The target is a class I glutamine amidotransferase from Streptococcus.

Target sequence: MERKKTIESDDYNLVRDEFELALLKEALRQNKPIMAICRGVQLVNVAFGGTLNQEIDGHWQGLPFGTSHSIETVEGSVVAKLFGKESQVNSVHRQSIKDLAPNFRVTAIDPRDQTIEAIESIDEHRIIGLQWHPEFLVNEEDGNLELFEYLLNEL

Starting minibinder sequence: QRPGEYFTPEEDVAFIRFEYRALRRIIRRLLRAKGRPADEETLANYLGISDAGFEQYLARLDAAIAQ

Backbone model:
Amino acid sequence: MERKKTIESDDYNLVRDEFELALLKEALRQNKPIMAICRGVQLVNVAFGGTLNQEIDGHWQGLPFGTSHSIETVEGSVVAKLFGKESQVNSVHRQSIKDLAPNFRVTAIDPRDQTIEAIESIDEHRIIGLQWHPEFLVNEEDGNLELFEYLLNEL
Amino acid sequence: QRPGEYFTPEEDVAFIRFEYRALRRIIRRLLRAKGRPADEETLANYLGISDAGFEQYLARLDAAIAQ
């Protein structure tokens, strides 16, 4: 049975969750712009009162090199400005946003299963969240490099 | 590459380090391209953590795995 593995994984996950939450809280205290990536967008959603789907299929391609599915963006969003109406992204996650916290809106989805792939805040916070890993796609001549330029200039 | 297989905690730590290095490299590259300071304090401001702080975090993860 996997009881020892579960205990070790729980300790590891607690350290990771504690650290990432501390980073988020400090960024919020300082009123910093926040770009939350992959696990980060899930954490931000939960921190503001949202929930997660614990196990989803079709969103684990292995290493994050190359793309595995499309996204459809919401007109008028930052993501739509940078990526256009539709783009291809990578996927390395097995959880997803279920109930979105009330201070965010959805800005991109995977049309295959309606998985939320991007969010942005609609309140005083400056938060954008992405379920894919743009840092491994910046040489794909799409919106991924422009996301980081957006962070440096606008967030 | 093995679609459908999850990372072990050790592989996950390696991925976190690789992700951090990728983010750091991208931010430094963009700052330099714009003629802006790309020193350690500026990078830490955008990343939310210094290099030393990040290494301490990874050491804590390694210790938790070794339990």

All structures and binding effects here are computed estimates that only experiments could confirm.

With the starting design as the reference, what does the binder mutation Ala64Val do?

Prediction: Binding is essentially unchanged in the model, and the reference stays. In the binder's third helix, valine lies against target Asp11 and Tyr12 just as alanine does, so the extra bulk appears to add little.

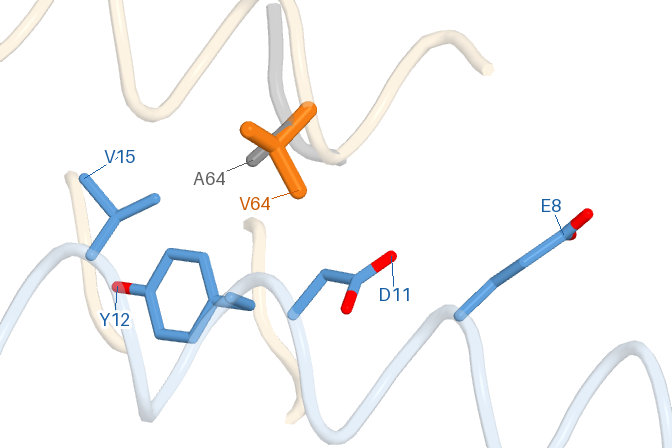
Ala64Val near target Glu8, Asp11, Tyr12 and Val15, with the old side chain gray, the new one orange and target residues blue. Only one of the repeated predictions is pictured each time, with dashes for its possible hydrogen bonds; the text follows the consensus of the predictions, so the two can differ.

How does the binder fare with Ile16Val, Leu30Val and Leu61Ile?

Prediction: This candidate comes out behind. In the first helix, Val16 only grazes target Arg16, and Val30 keeps target Glu149 and Leu152 but loses Leu145 and Phe148. In the third, Ile61 loses target Val15. Each conservative mutation thins the packing, so any could contribute.

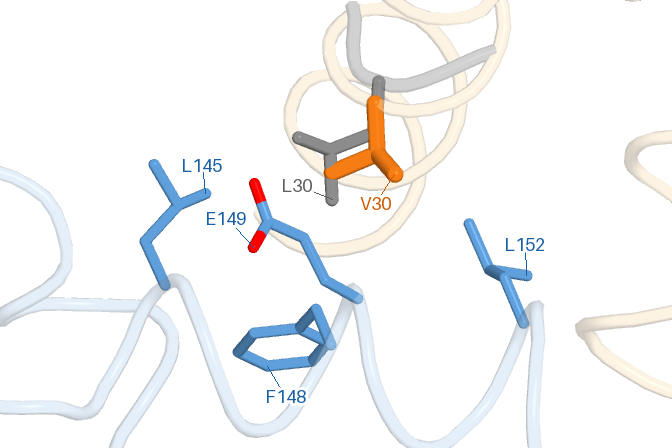
Leu30Val beside target Leu145, Phe148, Glu149 and Leu152.

What if the binder's opening loop takes Gln1Ser and Pro3His?

Prediction: The candidate comes out about level, so the reference stands. Gln1 touches target Gly62 and Leu63 and hydrogen-bonds to the latter's backbone, whereas neither new residue finds a lasting partner. That attachment seems dispensable.

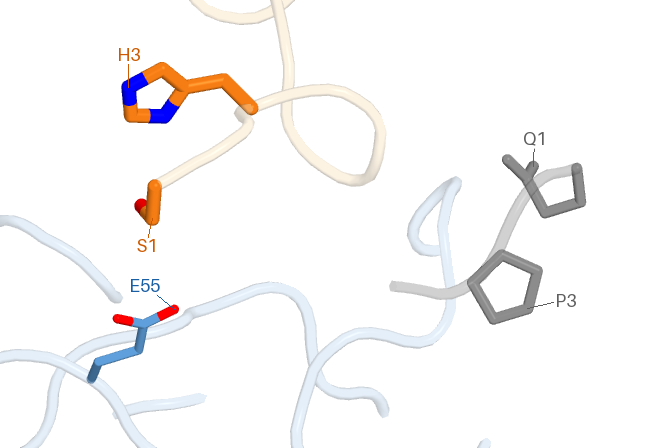
Gln1Ser and Pro3His with target Glu55, the old binder overlaid on the new pose.

What follows from Pro3Lys, Ile16Val and Tyr46Phe?

Prediction: Computed binding is greatly reduced. Binder position 3 stays peripheral, and Val16 again loosens against target Arg16. In the second helix, Phe46 sheds a hydroxyl but keeps target Leu152 and adds Leu155. The contacts do not explain so large a drop.

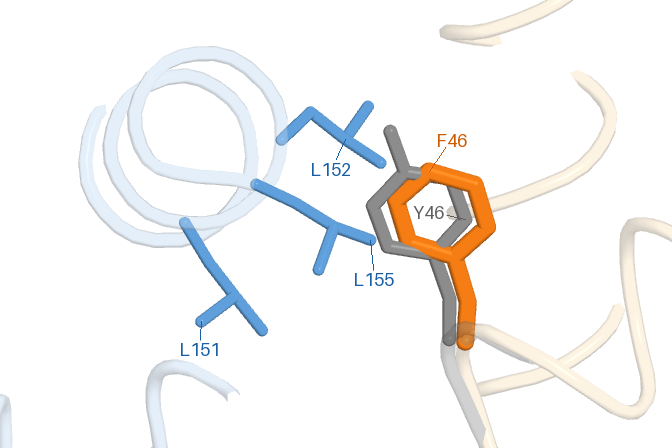
Tyr46Phe beside target Leu151, Leu152 and Leu155.

How do Asp12Leu and Asn45Arg compare with the reference?

Prediction: The pair comes out behind. In the first helix, Asp12 hydrogen-bonds to target Tyr12 and forms a salt bridge with target Arg16; leucine touches both but can make neither bond. In the second helix, Arg45 holds target Lys32 through its backbone only, losing asparagine's side-chain hydrogen bond. The missing polar links are a plausible cause.

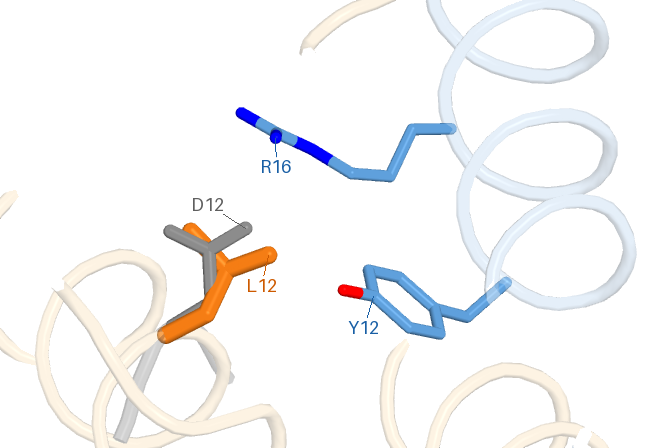
Asp12Leu with target Tyr12 and Arg16.

What happens when Gly4Arg accompanies Ala64Val?

Prediction: This candidate comes out ahead and becomes the reference. Val64 still meets target Asp11 and Tyr12. In the opening loop, position 4 trades a glancing contact with target Trp60 for one with Arg94, while binder Tyr6 leaves Trp60 and hydrogen-bonds to target Glu55. Since Ala64Val alone is neutral, Gly4Arg seems to matter, perhaps by repositioning the loop.

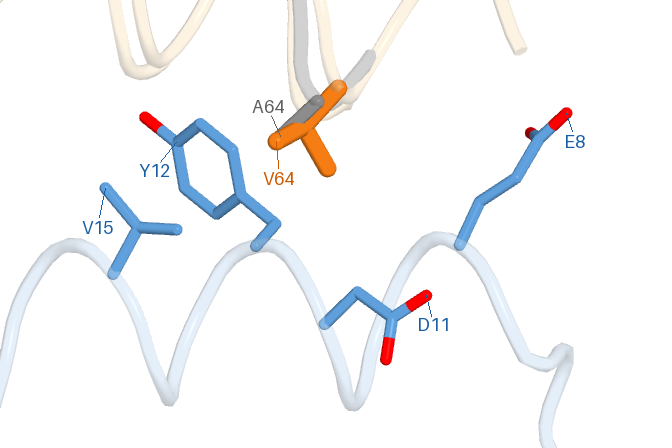
Ala64Val among target Glu8, Asp11, Tyr12 and Val15.

Where does Val64His leave the design?

Prediction: Modelled binding is reduced. Histidine keeps target Asp11 but exchanges Tyr12 for Val15. Alanine and valine both rest against that tyrosine, suggesting that a small nonpolar side chain fits better than a polar ring.

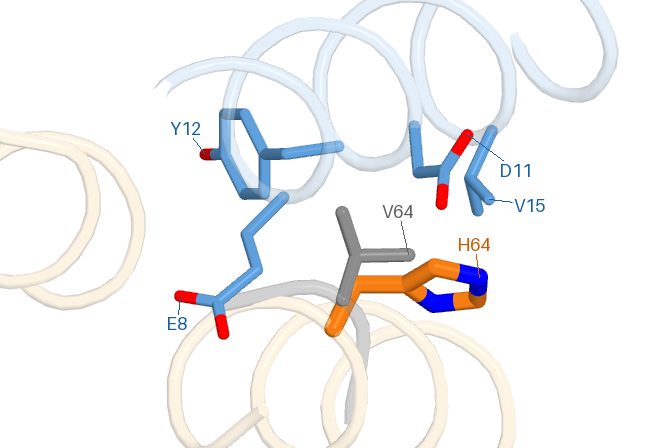
Val64His among target Glu8, Asp11, Tyr12 and Val15.

What is the effect of Tyr6Asp, Pro9Ile and Arg36Met?

Prediction: The candidate falls far behind. Asp6 loses the hydrogen bond to target Glu55, though it gains Trp60 and a salt bridge to Arg94. Ile9, early in the first helix, keeps target Tyr12, while binder Ile65 loses it. Loop residue 36 gives up a faint touch on target Leu152. These mixed shifts single out no cause, but a new salt bridge evidently guarantees nothing.

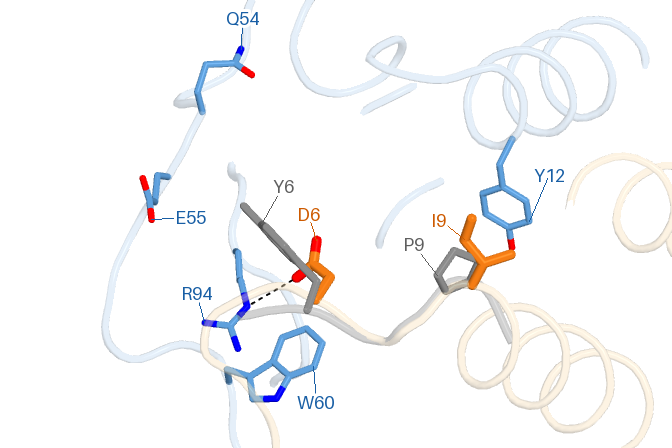
Tyr6Asp and Pro9Ile with target Tyr12, Gln54, Glu55, Trp60 and Arg94.

How about Tyr6Leu, Ile26Leu and Tyr57Met?

Prediction: Together they reduce predicted binding. Leu6 cannot hydrogen-bond to target Glu55 and only skims Arg94. Leu26, in the first helix, keeps target Val138 and Phe148 but loses Glu135. Met57, in the third, retains target Phe19 but loses both packing and a hydrogen bond with Arg16. The tyrosines' pairing of ring and hydroxyl may be hard to replace with purely nonpolar chains.

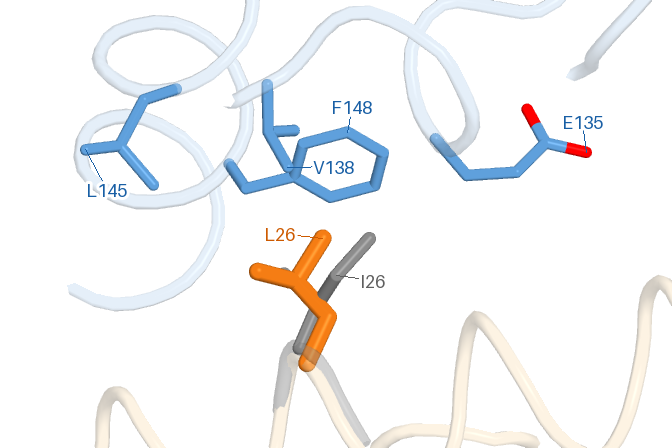
Ile26Leu beside target Glu135, Val138, Leu145 and Phe148.

What does Glu19Phe do on its own?

Prediction: It comes out behind the reference. Glu19, in the first helix, sits near the like-charged target Glu135. Phenylalanine removes that repulsion and reaches target Ile37, but binder Phe15, Ala22 and Leu23 lose target Pro64, Phe136 and Glu135, respectively. The bulky ring probably unsettles its neighbors.

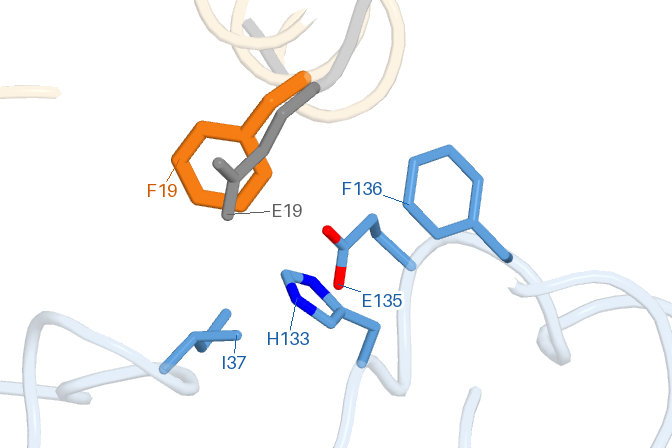
Glu19Phe with target Ile37, His133, Glu135 and Phe136.

How does a candidate with Glu5Ser, Tyr6Pro and Phe18Met fare?

Prediction: Computed binding is improved, and all three mutations enter the reference. Ser5 loses a backbone hydrogen bond to target Arg94, and Pro6 gives up target Glu55 but nestles against Trp60 and Arg94. In the first helix, Met18 adds target Pro64 to Phe65 and Phe136, while binder Glu19 gains a hydrogen bond to target His133. A stiffer loop or methionine's adaptable shape could be responsible.

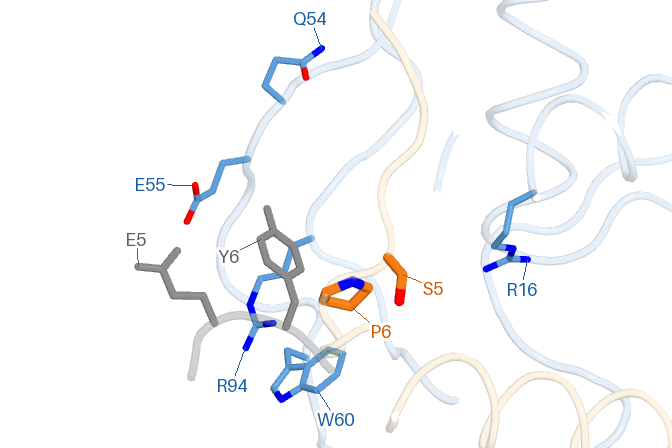
Tyr6Pro and Glu5Ser with target Arg16, Gln54, Glu55, Trp60 and Arg94.

What comes of the aromatic mutations Leu30Phe, Arg60Tyr and Ile65Tyr?

Prediction: They put the candidate behind. Phe30 keeps target Leu152 and adds Asn153, but leaves Leu145, Phe148 and Glu149. In the third helix, Tyr60 retains target Val15, while Tyr65 only brushes target Tyr12, where isoleucine sits firmly. The rings may fit these surfaces poorly.

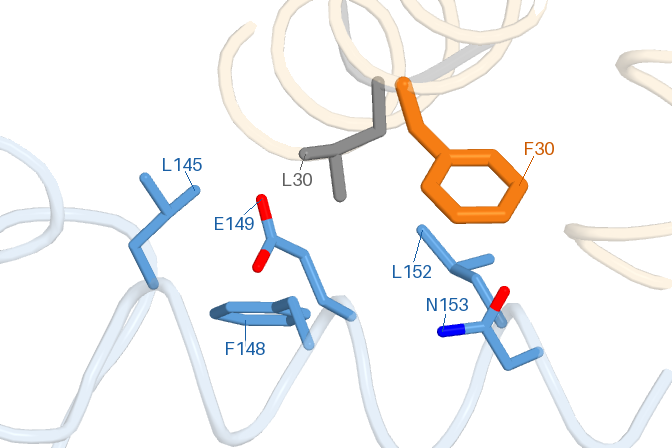
Leu30Phe with target Leu145, Phe148, Glu149, Leu152 and Asn153.

What if the binder carries Ala22Asp and Leu61Met?

Prediction: Binding is reduced in the model. Asp22, in the first helix, keeps target Phe136 but parts from Glu135, possibly through charge repulsion. Met61 retains target Tyr12 but loses leucine's contacts with Val15 and Arg16. Either mutation could account for the decline.

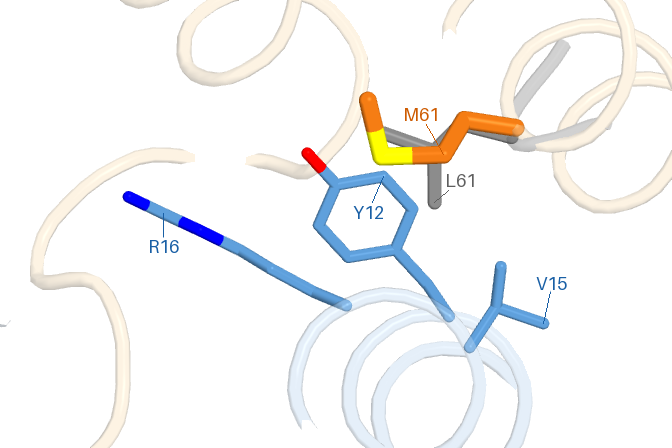
Leu61Met beside target Tyr12, Val15 and Arg16.

Where do Arg4Lys and Leu61Gly lead?

Prediction: This pair comes out far behind. Lys4 preserves the positive charge and the backbone hydrogen bond that Arg4 now makes with target Gln95. Gly61 loses target Tyr12, Val15 and Arg16, and glycine also tends to destabilize helices, making it the likelier cause.

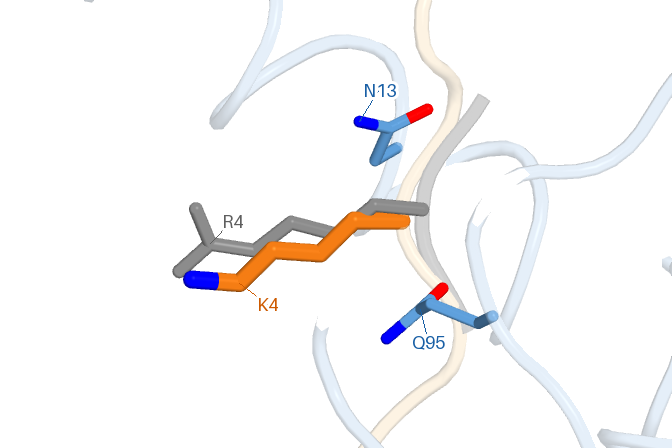
Arg4Lys near target Asn13 and Gln95.

And what about Leu61His alone?

Prediction: Modelled binding is sharply reduced. Histidine gains a hydrogen bond to target Tyr12 but loses Val15 and Arg16, and binder Pro9 and Val64 slip off that tyrosine. Every replacement tried at position 61 loses target Val15, suggesting that leucine's shape matters along with its nonpolar character.

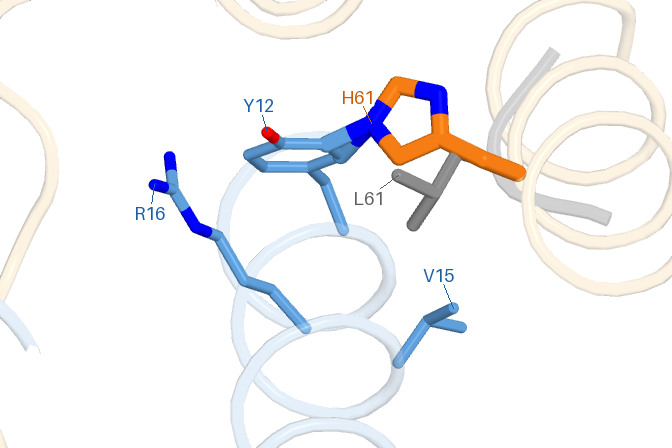
Leu61His beside target Tyr12, Val15 and Arg16.

How does the first helix respond to Pro9Leu and Phe15Gly?

Prediction: The candidate comes out behind. Leu9 touches target Tyr12 as proline does. Gly15, however, has no ring to lay against target Pro64 and His133, and binder Glu19 loses its hydrogen bond to that histidine. Removing the ring is probably the greater cost.

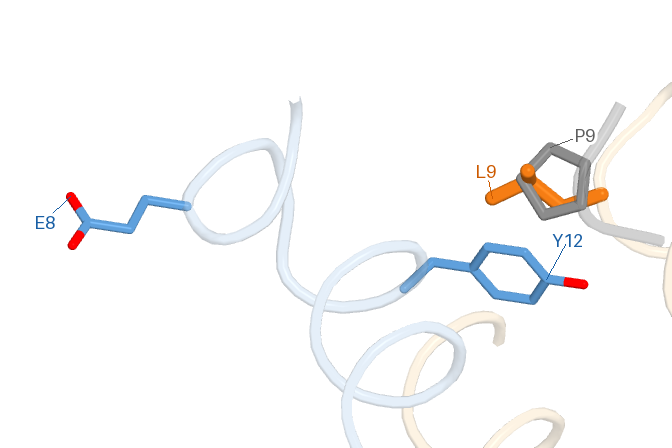
Pro9Leu near target Glu8 and Tyr12.

What does Leu23Lys do in the same helix?

Prediction: It improves computed binding and joins the reference. Lysine lies against target Glu135 and Phe148, as leucine does, and binder Tyr57 gains a hydrogen bond to target Arg16. Lysine's carbon chain plausibly preserves packing while its charge complements Glu135, although no salt bridge appears.

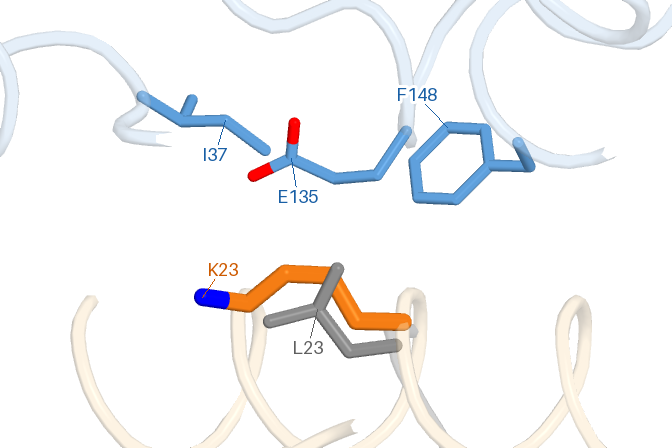
Leu23Lys with target Ile37, Glu135 and Phe148.

What happens with Pro6Tyr and Glu19Ser?

Prediction: Expected binding is about unchanged, and the reference stays. Tyr6 keeps target Trp60 and Arg94. Ser19 hydrogen-bonds to target Glu135 in place of His133 and removes the like-charge pairing. These exchanges may be individually neutral or may offset each other.

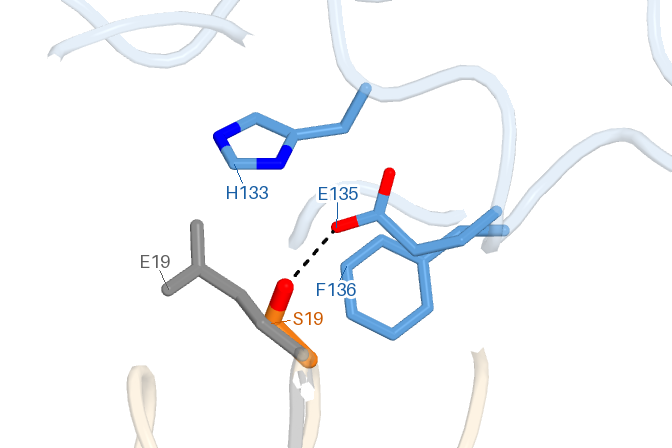
Glu19Ser with target His133, Glu135 and Phe136.

The best design carries Gly4Arg, Glu5Ser, Tyr6Pro, Phe18Met, Leu23Lys and Ala64Val. It comes out far ahead of the start in the prediction, with a confidently modelled interface.

Final sequence: QRPRSPFTPEEDVAFIRMEYRAKRRIIRRLLRAKGRPADEETLANYLGISDAGFEQYLARLDAVIAQ

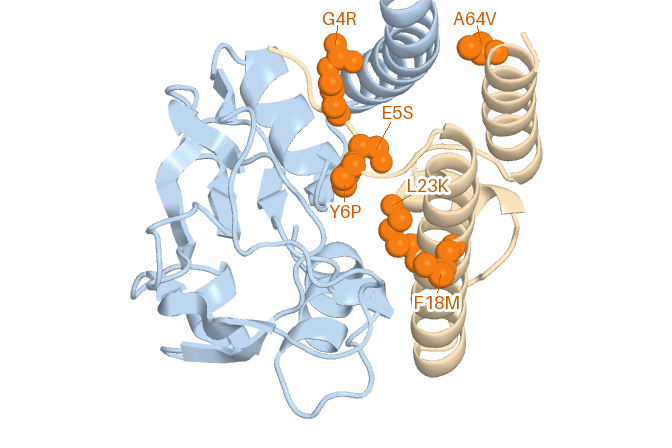
The final complex, with the target pale blue, the binder pale orange and side chains that differ from the start as orange spheres.

Against the target helix bearing Tyr12, Val15, Arg16 and Phe19, the predictions favor close nonpolar packing supported by polar bonds. The clearest binder preferences are leucine at 61 and a small nonpolar residue at 64; histidine fares worse at both. Combined mutations also suggest keeping binder Asp12 for its salt bridge, Ile16 for its reach and Tyr57 for its ring and hydroxyl.

Across target Pro64, His133, Glu135, Phe136 and Phe148, the favored binder presents aromatic Phe15, flexible Met18, small Ala22 and aliphatic Ile26 and Leu30, though none is tested alone. Single mutations support lysine at 23, near target Glu135, and polar glutamate over bulky phenylalanine at 19. In the binder's opening loop, the predictions favor Arg4, along with proline or tyrosine at 6 against target Trp60 and Arg94. They argue against trimming well-seated side chains to valine or glycine, crowding the helices with new rings, or trading broad packing for a hydrogen bond.